Client: The target is the C2 PI3K-type domain of human phosphatidylinositol 4,5-bisphosphate 3-kinase catalytic subunit alpha: INSALRIKILCATYVNVNIRDIDKIYVRTGIYHGGEPLCDNVNTQRVPCSNPRWNEWLNYDIYIPDLPRAARLCLSICSVKGRKGAKEEHCPLAWGNINLFDYTDTLVSGKMALNLWPVPHGLEDLLNPIGVTGSNPNKETPCLELEFDWFSSVVKFP

The starting nanobody, numbered sequentially, is: QVQLVESGGALVQPGGSLRLSCAASGFTSRFSATRWYRQAPGKEREWVAGIIGRGGFTSYEDSVKGRFTISRDDARNTVYLQMNSLKPEDTAVYYCAKLVSYRGGEPYEYWGQGTQVTVSS

This is the structural model for those sequences.
């Protein structure tokens, strides 16, 4: 079946920084291979920064059968703040990357909690697609809960 | 408004070559997946080849692998299907399709009108 990829962004915890000037936060996501996007990035809606909850399916303009083996989900929790008379300012707060296929060549499925990484010095974009994959082992980091389609557990890379 | 226009279909002899073009206009996404499909008389429409991403990752149906090549010219917003070593079994109407979304909604395929390829002696 030629299903397009979608991923549900549930909520985040420990998004707790100096947020005095931050109006909203959102999750920016993209599907990448080798540092290059495979489709347009997709953002969640913006929500208040306290106890952020989205519960939102994000749809990507890419067919699941067309995903290359090393395809990654790249994401960041981002802040947006408005100043009086100024344009919006967007900043990444934390980032994470997930391989879409696991070591058994099976597309990831089900619910997942991902602890995120600190933004490296000099990052010029909202995402860090060349960064490491996997959860930050430090549990005192921002944690994003997300959900992959359940049928994905039967999708195997050919 | 968005538009996909296939061209290049023709009558050719077995063993011959053709290049099909799929010219796109009006699309806002630069990286949406593009596929070629074909439909032979009396048969179901079948996937032939696809291209995704800025780097141009390609895939092919087994029966055309090694004979057909999909490629893209981003400057012209055009996707090509180079068809070599054509066989009578390749006779079909060839369609291009792009996967698109409207305002972040659920994606759908947008189809061209098709171009006829006939391979016979």
């Amino acid at each position: 079946i030629n299903s397009a990829l979608r991923i549900k962004i549930l909520c985040a915890t420990y998004v707790n920084v100096n947020i005095r000037d931050i109006d909203k936060i959102y999750v920016r996501t993209g599907i990448y291979h080798g540092g290059e996007p495979l489709c347009d990035n997709v953002n969640t809606q913006r929500v208040p920064c306290s106890n952020p909850r989205w519960n939102e399916w994000l749809n990507y303009d890419i067919y699941i059968p067309d995903l290359p083996r090393a395809a990654r989900l790249c994401l960041s929790i981002c802040s947006v703040k408005g100043r009086k008379g100024a344009k919006e300012e967007h900043c990444p707060l934390a980032w994470g990357n997930i391989n879409l296929f696991d070591y058994t060549d099976t597309l990831v499925s089900g619910k997942m909690a991902l602890n995120l990484w600190p933004v490296p010095h000099g990052l010029e974009d909202l995402l860090n697609p060349i960064g490491v994959t996997g959860s930050n082992p430090n549990k005192e980091t921002p944690c994003l809960e997300l959900e992959f389609d359940w049928f994905s557990s039967v999708v195997k890379f050919p | 408004q968005v538009q996909l226009v296939e061209s290049g279909g023709a009558l050719v002899q077995p063993g011959g070559s053709l290049r099909l073009s799929c010219a796109a206009s009006g699309f806002t996404s630069r990286f949406s997946a593009t596929r070629w499909y074909r439909q032979a008389p009396g048969k179901e429409r079948e996937w032939v080849a696809g291209i995704i991403g800025r780097g141009g990752f390609t895939s092919y149906e087994d029966s055309v692998k090694g004979r057909f090549t999909i490629s893209r010219d981003d400057a012209r917003n055009t996707v090509y299907l180079q068809m070599n070593s054509l066989k009578p079994e390749d006779t079909a109407v060839y369609y291009c399709a792009k996967l698109v979304s409207y305002r972040g909604g659920e994606p759908y395929e947008y189809w061209g009108q098709g171009t006829q390829v006939t391979v016979s002696s």

Consultant: All structures and effects on binding described here are computed predictions, not laboratory measurements.

Client: The first design makes the replacements S32G in the binder's CDR1 and G104N in CDR3. S32 only grazes target D61, and G104 target N59. What happens?

Consultant: Predicted binding is improved, so this becomes the template, the best design so far and the basis for further replacements. G32 lightly touches target L38, C39 and D61, while N104 has no steady partner. Binder S29 gains a hydrogen bond to target D61, and the R30 backbone one to target D40. Glycine may let CDR1 settle closer, though neither replacement is tested alone here.

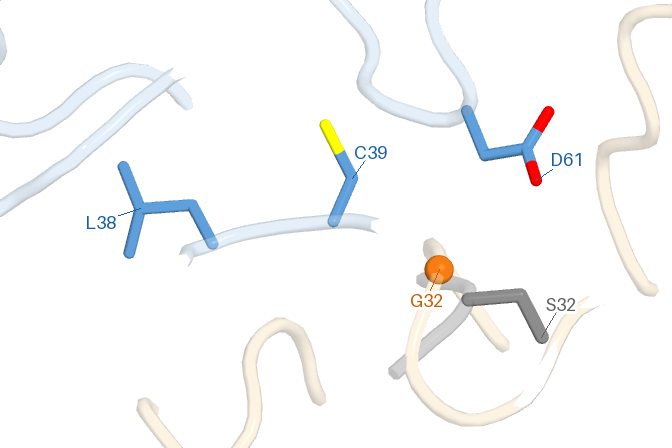
S32G beside target L38, C39 and D61, with the old side chain gray, the new one orange and target residues blue. Dashes in these pictures mark polar contacts in a single prediction; a bond that most other predictions lack is treated as absent in the text.

Client: What about L99H in CDR3? The leucine rests against target A4, D61, I62 and Y63.

Consultant: The modelled interaction gets much weaker, and the template stays. The binder has no reliable placement, so new contacts cannot be read. This largely hydrophobic patch probably suits leucine better than a polar ring.

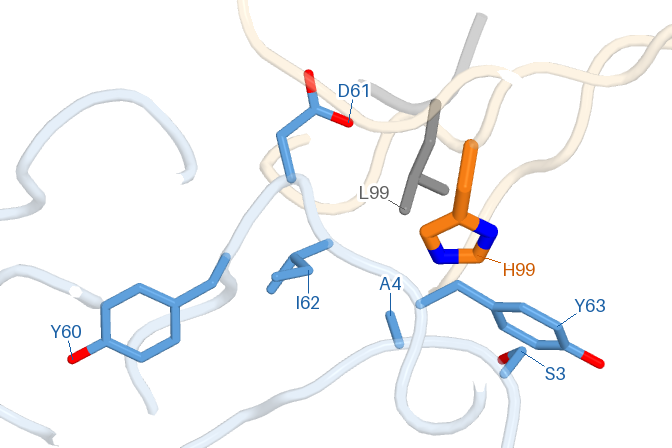
L99H among target A4, D61, I62 and Y63.

Client: And F31I with I52N? F31 in CDR1 lies against target P37, C39 and D40, and I52 in CDR2 against target L38 and I62.

Consultant: The pair is predicted to impair binding and is dropped. I31 has no steady contact, while N52 meets target I62 and hydrogen-bonds to the L38 backbone. The binder shifts, losing the bonds that S29 and R30 gain in the first design. A polar amide may be a poor substitute between hydrophobic residues, but either replacement could be responsible.

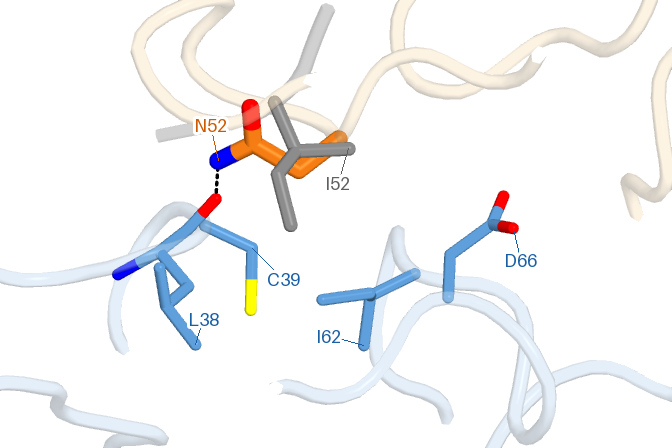
I52N near target L38, C39, I62 and D66.

Client: Next come R35Y and S101K. Binder R35 forms a salt bridge with target D66, hydrogen-bonds to N2 and leans on Y63. In CDR3, S101 touches target N59 and hydrogen-bonds to D61 and the Y60 backbone.

Consultant: This design is far inferior by the score, so the template stands. No dependable binding arrangement emerges. Both replacements disturb polar networks, and tyrosine cannot form a salt bridge, but this design cannot separate their effects.

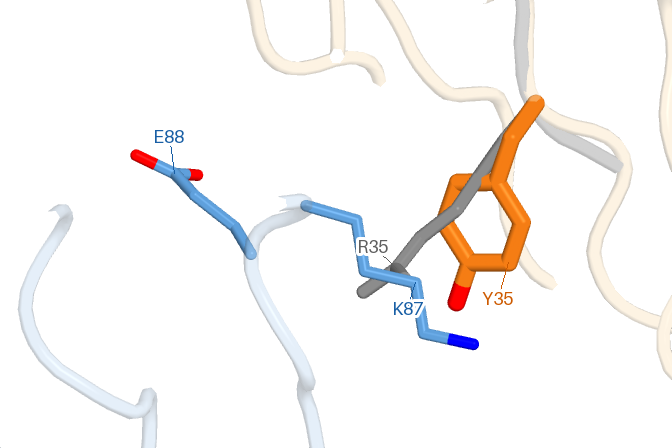
R35Y with target K87 and E88, the old binder laid onto the new pose.

Client: How do S29K and F57Y fare? S29 hydrogen-bonds to target D40 and D61, and F57 in CDR2 contacts target H33 and L38.

Consultant: Predicted binding is essentially unchanged, and neither is kept. K29 touches both aspartates and forms a salt bridge with D61, while Y57 meets target H33 and P68. Binder R30 loses its backbone bond, so gains and losses may cancel.

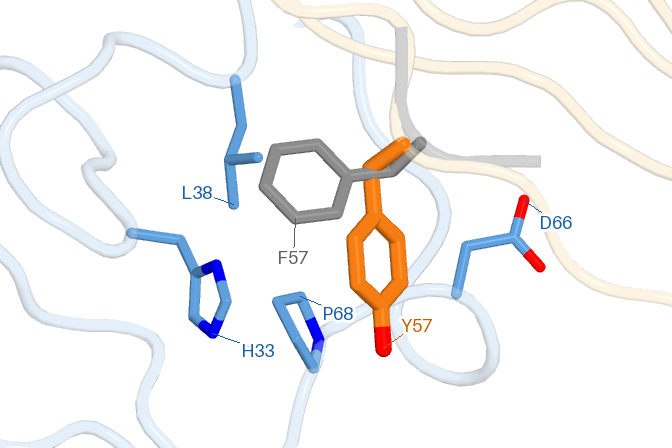
F57Y beside target H33, L38, D66 and P68.

Client: Suppose F57Y comes with G32S and R103S. F57 touches target H33 and L38, and G32 skims L38, C39 and D61. R103 in CDR3 just reaches target Q45, E56 and W57.

Consultant: The modelled interaction is about the same, and so the template holds. Y57 rests on target P68, S32 brushes target D61, and S103 brushes target N43. Binder S29, R30 and A33 lose hydrogen bonds, while F31 gains contact with target L38. The contacts do not explain why those losses cost so little.

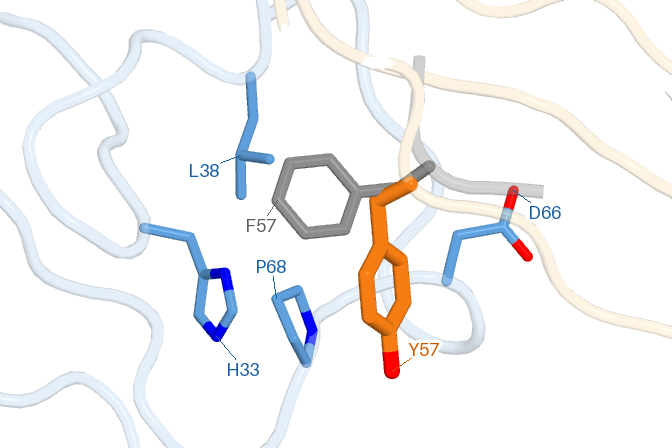
F57Y near target H33, L38, D66 and P68.

Client: What of R54G with L99P? R54 in CDR2 has a salt bridge to target E36, plus contact and a backbone bond with P37. L99 covers target A4, D61, I62 and Y63.

Consultant: Predicted binding is greatly reduced, and both are discarded. The binder's position becomes uncertain. Proline may distort CDR3 and glycine removes a charge pair, so either could contribute.

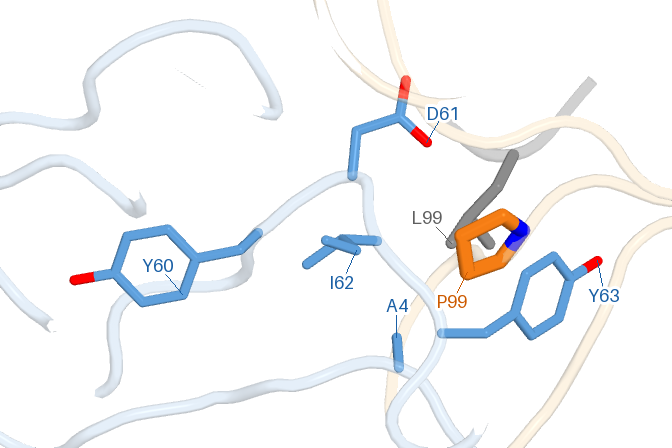
L99P among target A4, Y60, D61, I62 and Y63.

Client: And R30K alone, in CDR1? R30 hydrogen-bonds to target D40 through its backbone.

Consultant: It is about level by the score and is not carried forward. K30 keeps that bond and also lies against D40, which binder F31 stops touching. Binder R103 gains a salt bridge to target E56. A backbone bond plausibly cares little which long, positive side chain is attached.

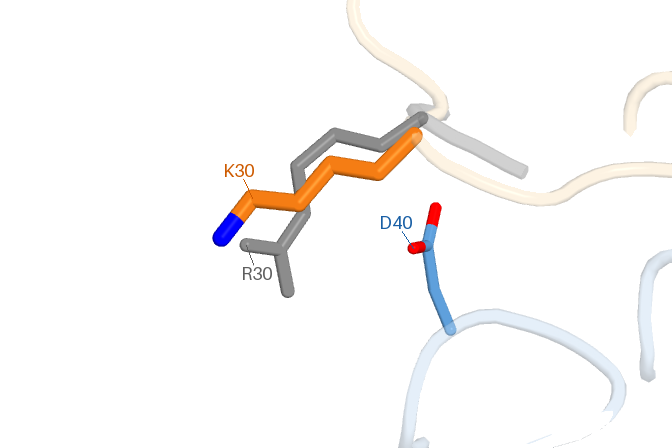
R30K next to target D40.

Client: Now R30N with A33H. R30 has that bond to target D40, while A33 in CDR1 pairs backbones with target D61 and touches Y63.

Consultant: Together they are predicted to impair binding severely, leaving the template in place. The complex is too uncertain to describe. With the backbones so close at position 33, histidine may not fit, although R30N could share the blame.

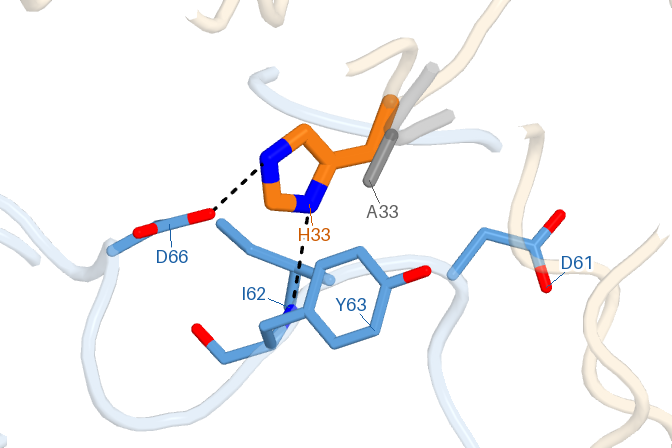
A33H beside target D61, I62, Y63 and D66.

Client: What do G53L and R103Y do? G53 in CDR2 shares a backbone hydrogen bond with target L38, and R103 grazes target Q45, E56 and W57.

Consultant: The modelled interaction gets far weaker, so neither stays. No trustworthy placement results. Leucine might crowd the close approach that glycine allows, but the tyrosine's part is unknown.

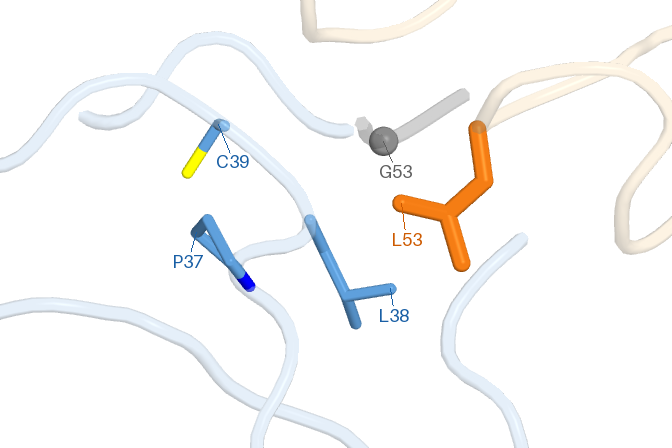
G53L near target P37, L38 and C39.

Client: How about F31V? The phenylalanine lies across target P37, C39 and D40.

Consultant: It is slightly superior by the score and becomes the template. V31 keeps target C39 and D40, while binder R54 loses its links to target E36 and P37. The aromatic ring seems dispensable, though these lost contacts do not explain the small gain.

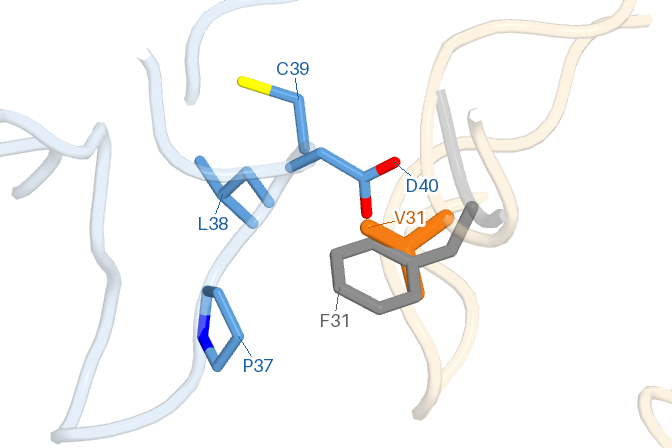
F31V beside target P37, L38, C39 and D40.

Client: Then V31F with G32S? V31 touches target C39 and D40, and G32 skims target L38, C39 and D61.

Consultant: Predicted binding is sharply reduced, and the template is retained. The binder cannot be placed reliably. This design differs from the previous, only slightly inferior template by G32S alone, which suggests that glycine's flexibility or small size matters. Yet serine is tolerated alongside F57Y and R103S, so the preference appears to depend on context.

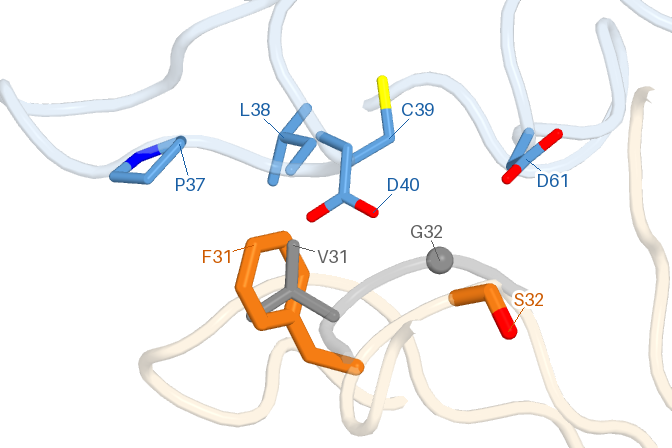
V31F and G32S with target P37, L38, C39, D40 and D61.

Client: What about R35L by itself? R35 engages target N2, Y63 and D66.

Consultant: It is far inferior by the score, so arginine stays. No credible arrangement remains. Leucine can supply neither the salt bridge to D66 nor the hydrogen bond to N2, which probably anchor the binder. That also fits the earlier design containing R35Y.

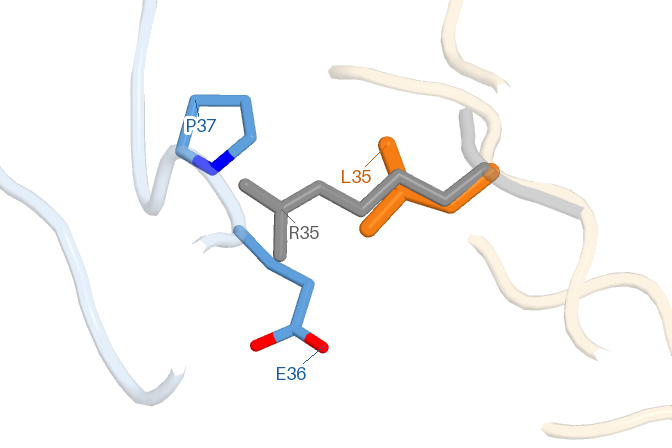
R35L with target E36 and P37, the old binder laid onto the new pose.

Client: Next, G32I and R103T. G32 lightly contacts target L38, C39 and D61. In this template, R103 has a salt bridge to target E56 and a hydrogen bond to the N43 backbone.

Consultant: The modelled interaction gets much weaker, and the pair is set aside. The new contacts are unresolved. A branched side chain may crowd CDR1, and threonine forfeits the charge pair, but their shares are unclear.

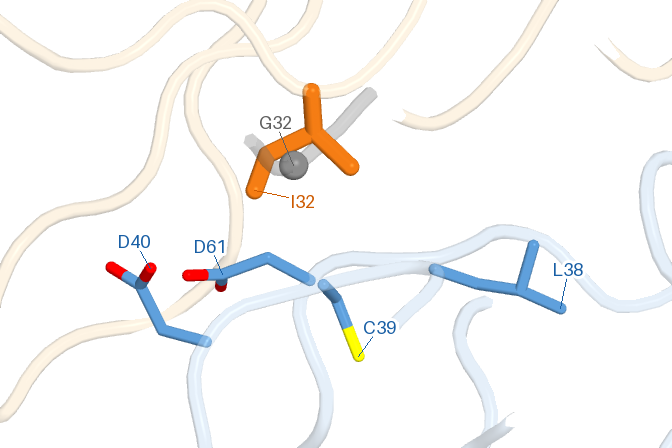
G32I near target L38, C39, D40 and D61.

Client: And S101Y with R103Y? S101 sits along target N59, Y60 and D61, while R103 reaches target N43 and E56.

Consultant: These are predicted to impair binding greatly and are not adopted. The binder finds no convincing position. Two bulky rings may be hard to accommodate in this stretch of CDR3, and the original polar bonds are probably lost.

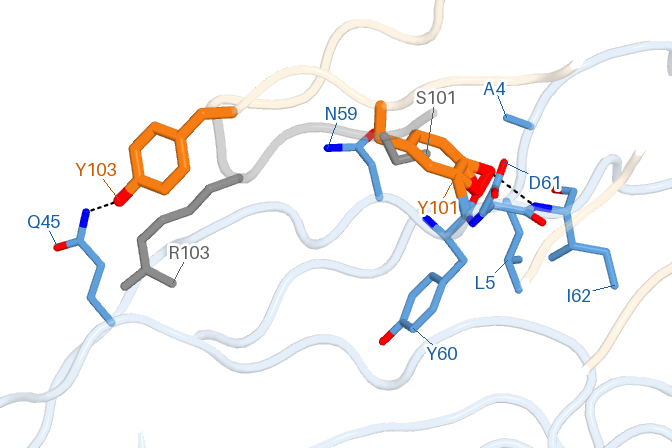
S101Y and R103Y with target residues including Q45, N59, Y60 and D61.

Client: What happens with V31F and L99P? V31 contacts target C39 and D40, and L99 the target patch of A4, D61, I62 and Y63.

Consultant: Predicted binding is heavily reduced, so the template stands. Again the placement is uncertain. Since phenylalanine at 31 alone costs little, proline is the likely cause, perhaps by removing hydrophobic contact and constraining the backbone.

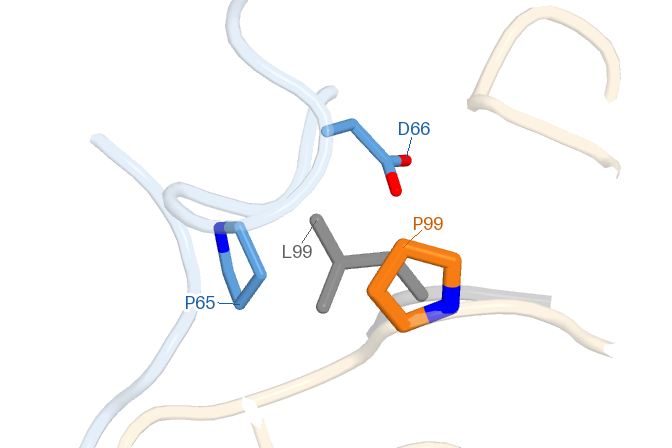
L99P with target P65 and D66, the old binder laid onto the new pose.

Client: Consider V31N, R103H and E109F. V31 touches target C39 and D40, and R103 bonds to target N43 and E56. E109 in CDR3 rests against target Y63 and hydrogen-bonds to it.

Consultant: The design is far inferior by the score and is dropped. It yields no reliable contacts. Three separate contact sites change chemistry at once, so no single cause can be assigned.

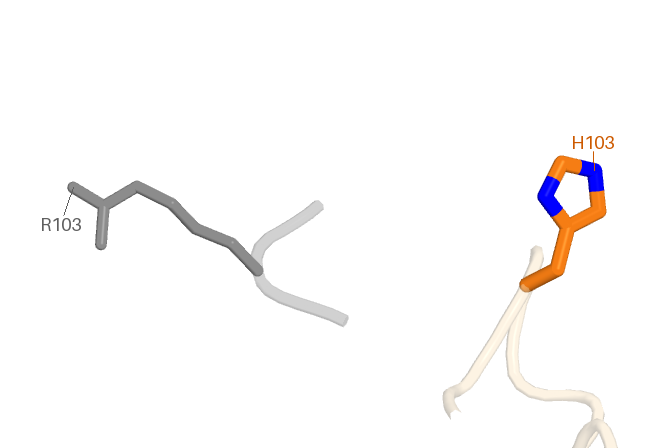
R103H, the old binder laid onto the new pose, with no target residue close enough to draw.

Client: What about V31I, A33S and S101K? V31 touches target C39 and D40. A33 pairs backbones with target D61 and meets Y63. S101 touches target N59 and hydrogen-bonds to Y60 and D61.

Consultant: Predicted binding is improved, and this becomes the template. I31 spans target P37, L38 and C39. S33 keeps alanine's contacts, touches target I62, and adds hydrogen bonds to D66 and the Y63 backbone. K101 lies along target N59 and Y60 without serine's hydrogen bonds. Binder N104 gains a backbone bond to target N59, while G53 loses its bond to target L38 and L99 leaves target A4. A small hydroxyl at 33 may add bonding without crowding, but the credit belongs to the three together.

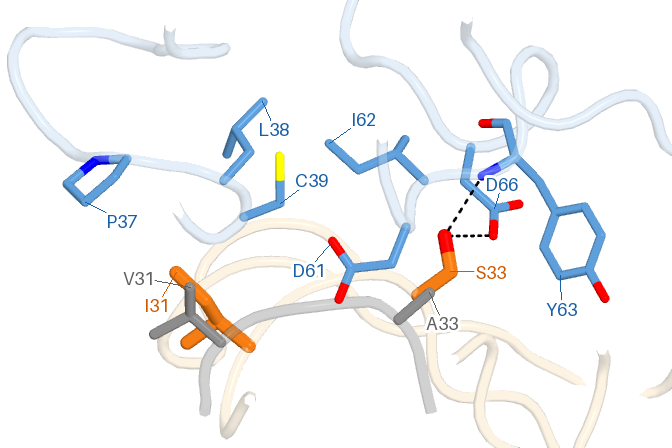
V31I and A33S with target P37, L38, C39, D61, I62, Y63 and D66.

Client: Which design is best overall?

Consultant: That one, carrying F31I, S32G, A33S, S101K and G104N. It is far superior to the start by the score, and its predicted interface is moderately confident: QVQLVESGGALVQPGGSLRLSCAASGFTSRIGSTRWYRQAPGKEREWVAGIIGRGGFTSYEDSVKGRFTISRDDARNTVYLQMNSLKPEDTAVYYCAKLVKYRNGEPYEYWGQGTQVTVSS

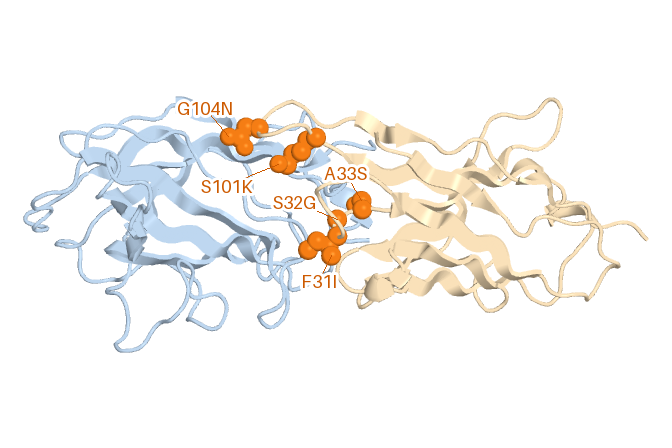
The final complex, target pale blue and binder pale orange, with side chains that differ from the start as orange spheres.

Client: So what does this target want from a binder?

Consultant: The predictions favor a grip centered on target D61, I62, Y63 and D66. The clearest preferences are a positive arginine at binder position 35, facing D66, and a hydrophobic leucine at 99, against I62 and Y63. A small residue at 33 and glutamate at 109 complete that site, though neither is tested alone.

Along target P37 to D40, they favor a branched hydrophobic residue at binder position 31 and, depending on context, glycine at 32, with binder I52 and F57 covering target L38. Binder position 101 accepts serine or, in the final combination, lysine beside target N59 and Y60. Lysine at 29 or 30 and tyrosine at 57 appear neutral.

They disfavor losing arginine at 35 and putting histidine or proline at 99. Bulky side chains at 32, 33 and 53, and asparagine at 52, also look risky, although that evidence comes only from combined replacements.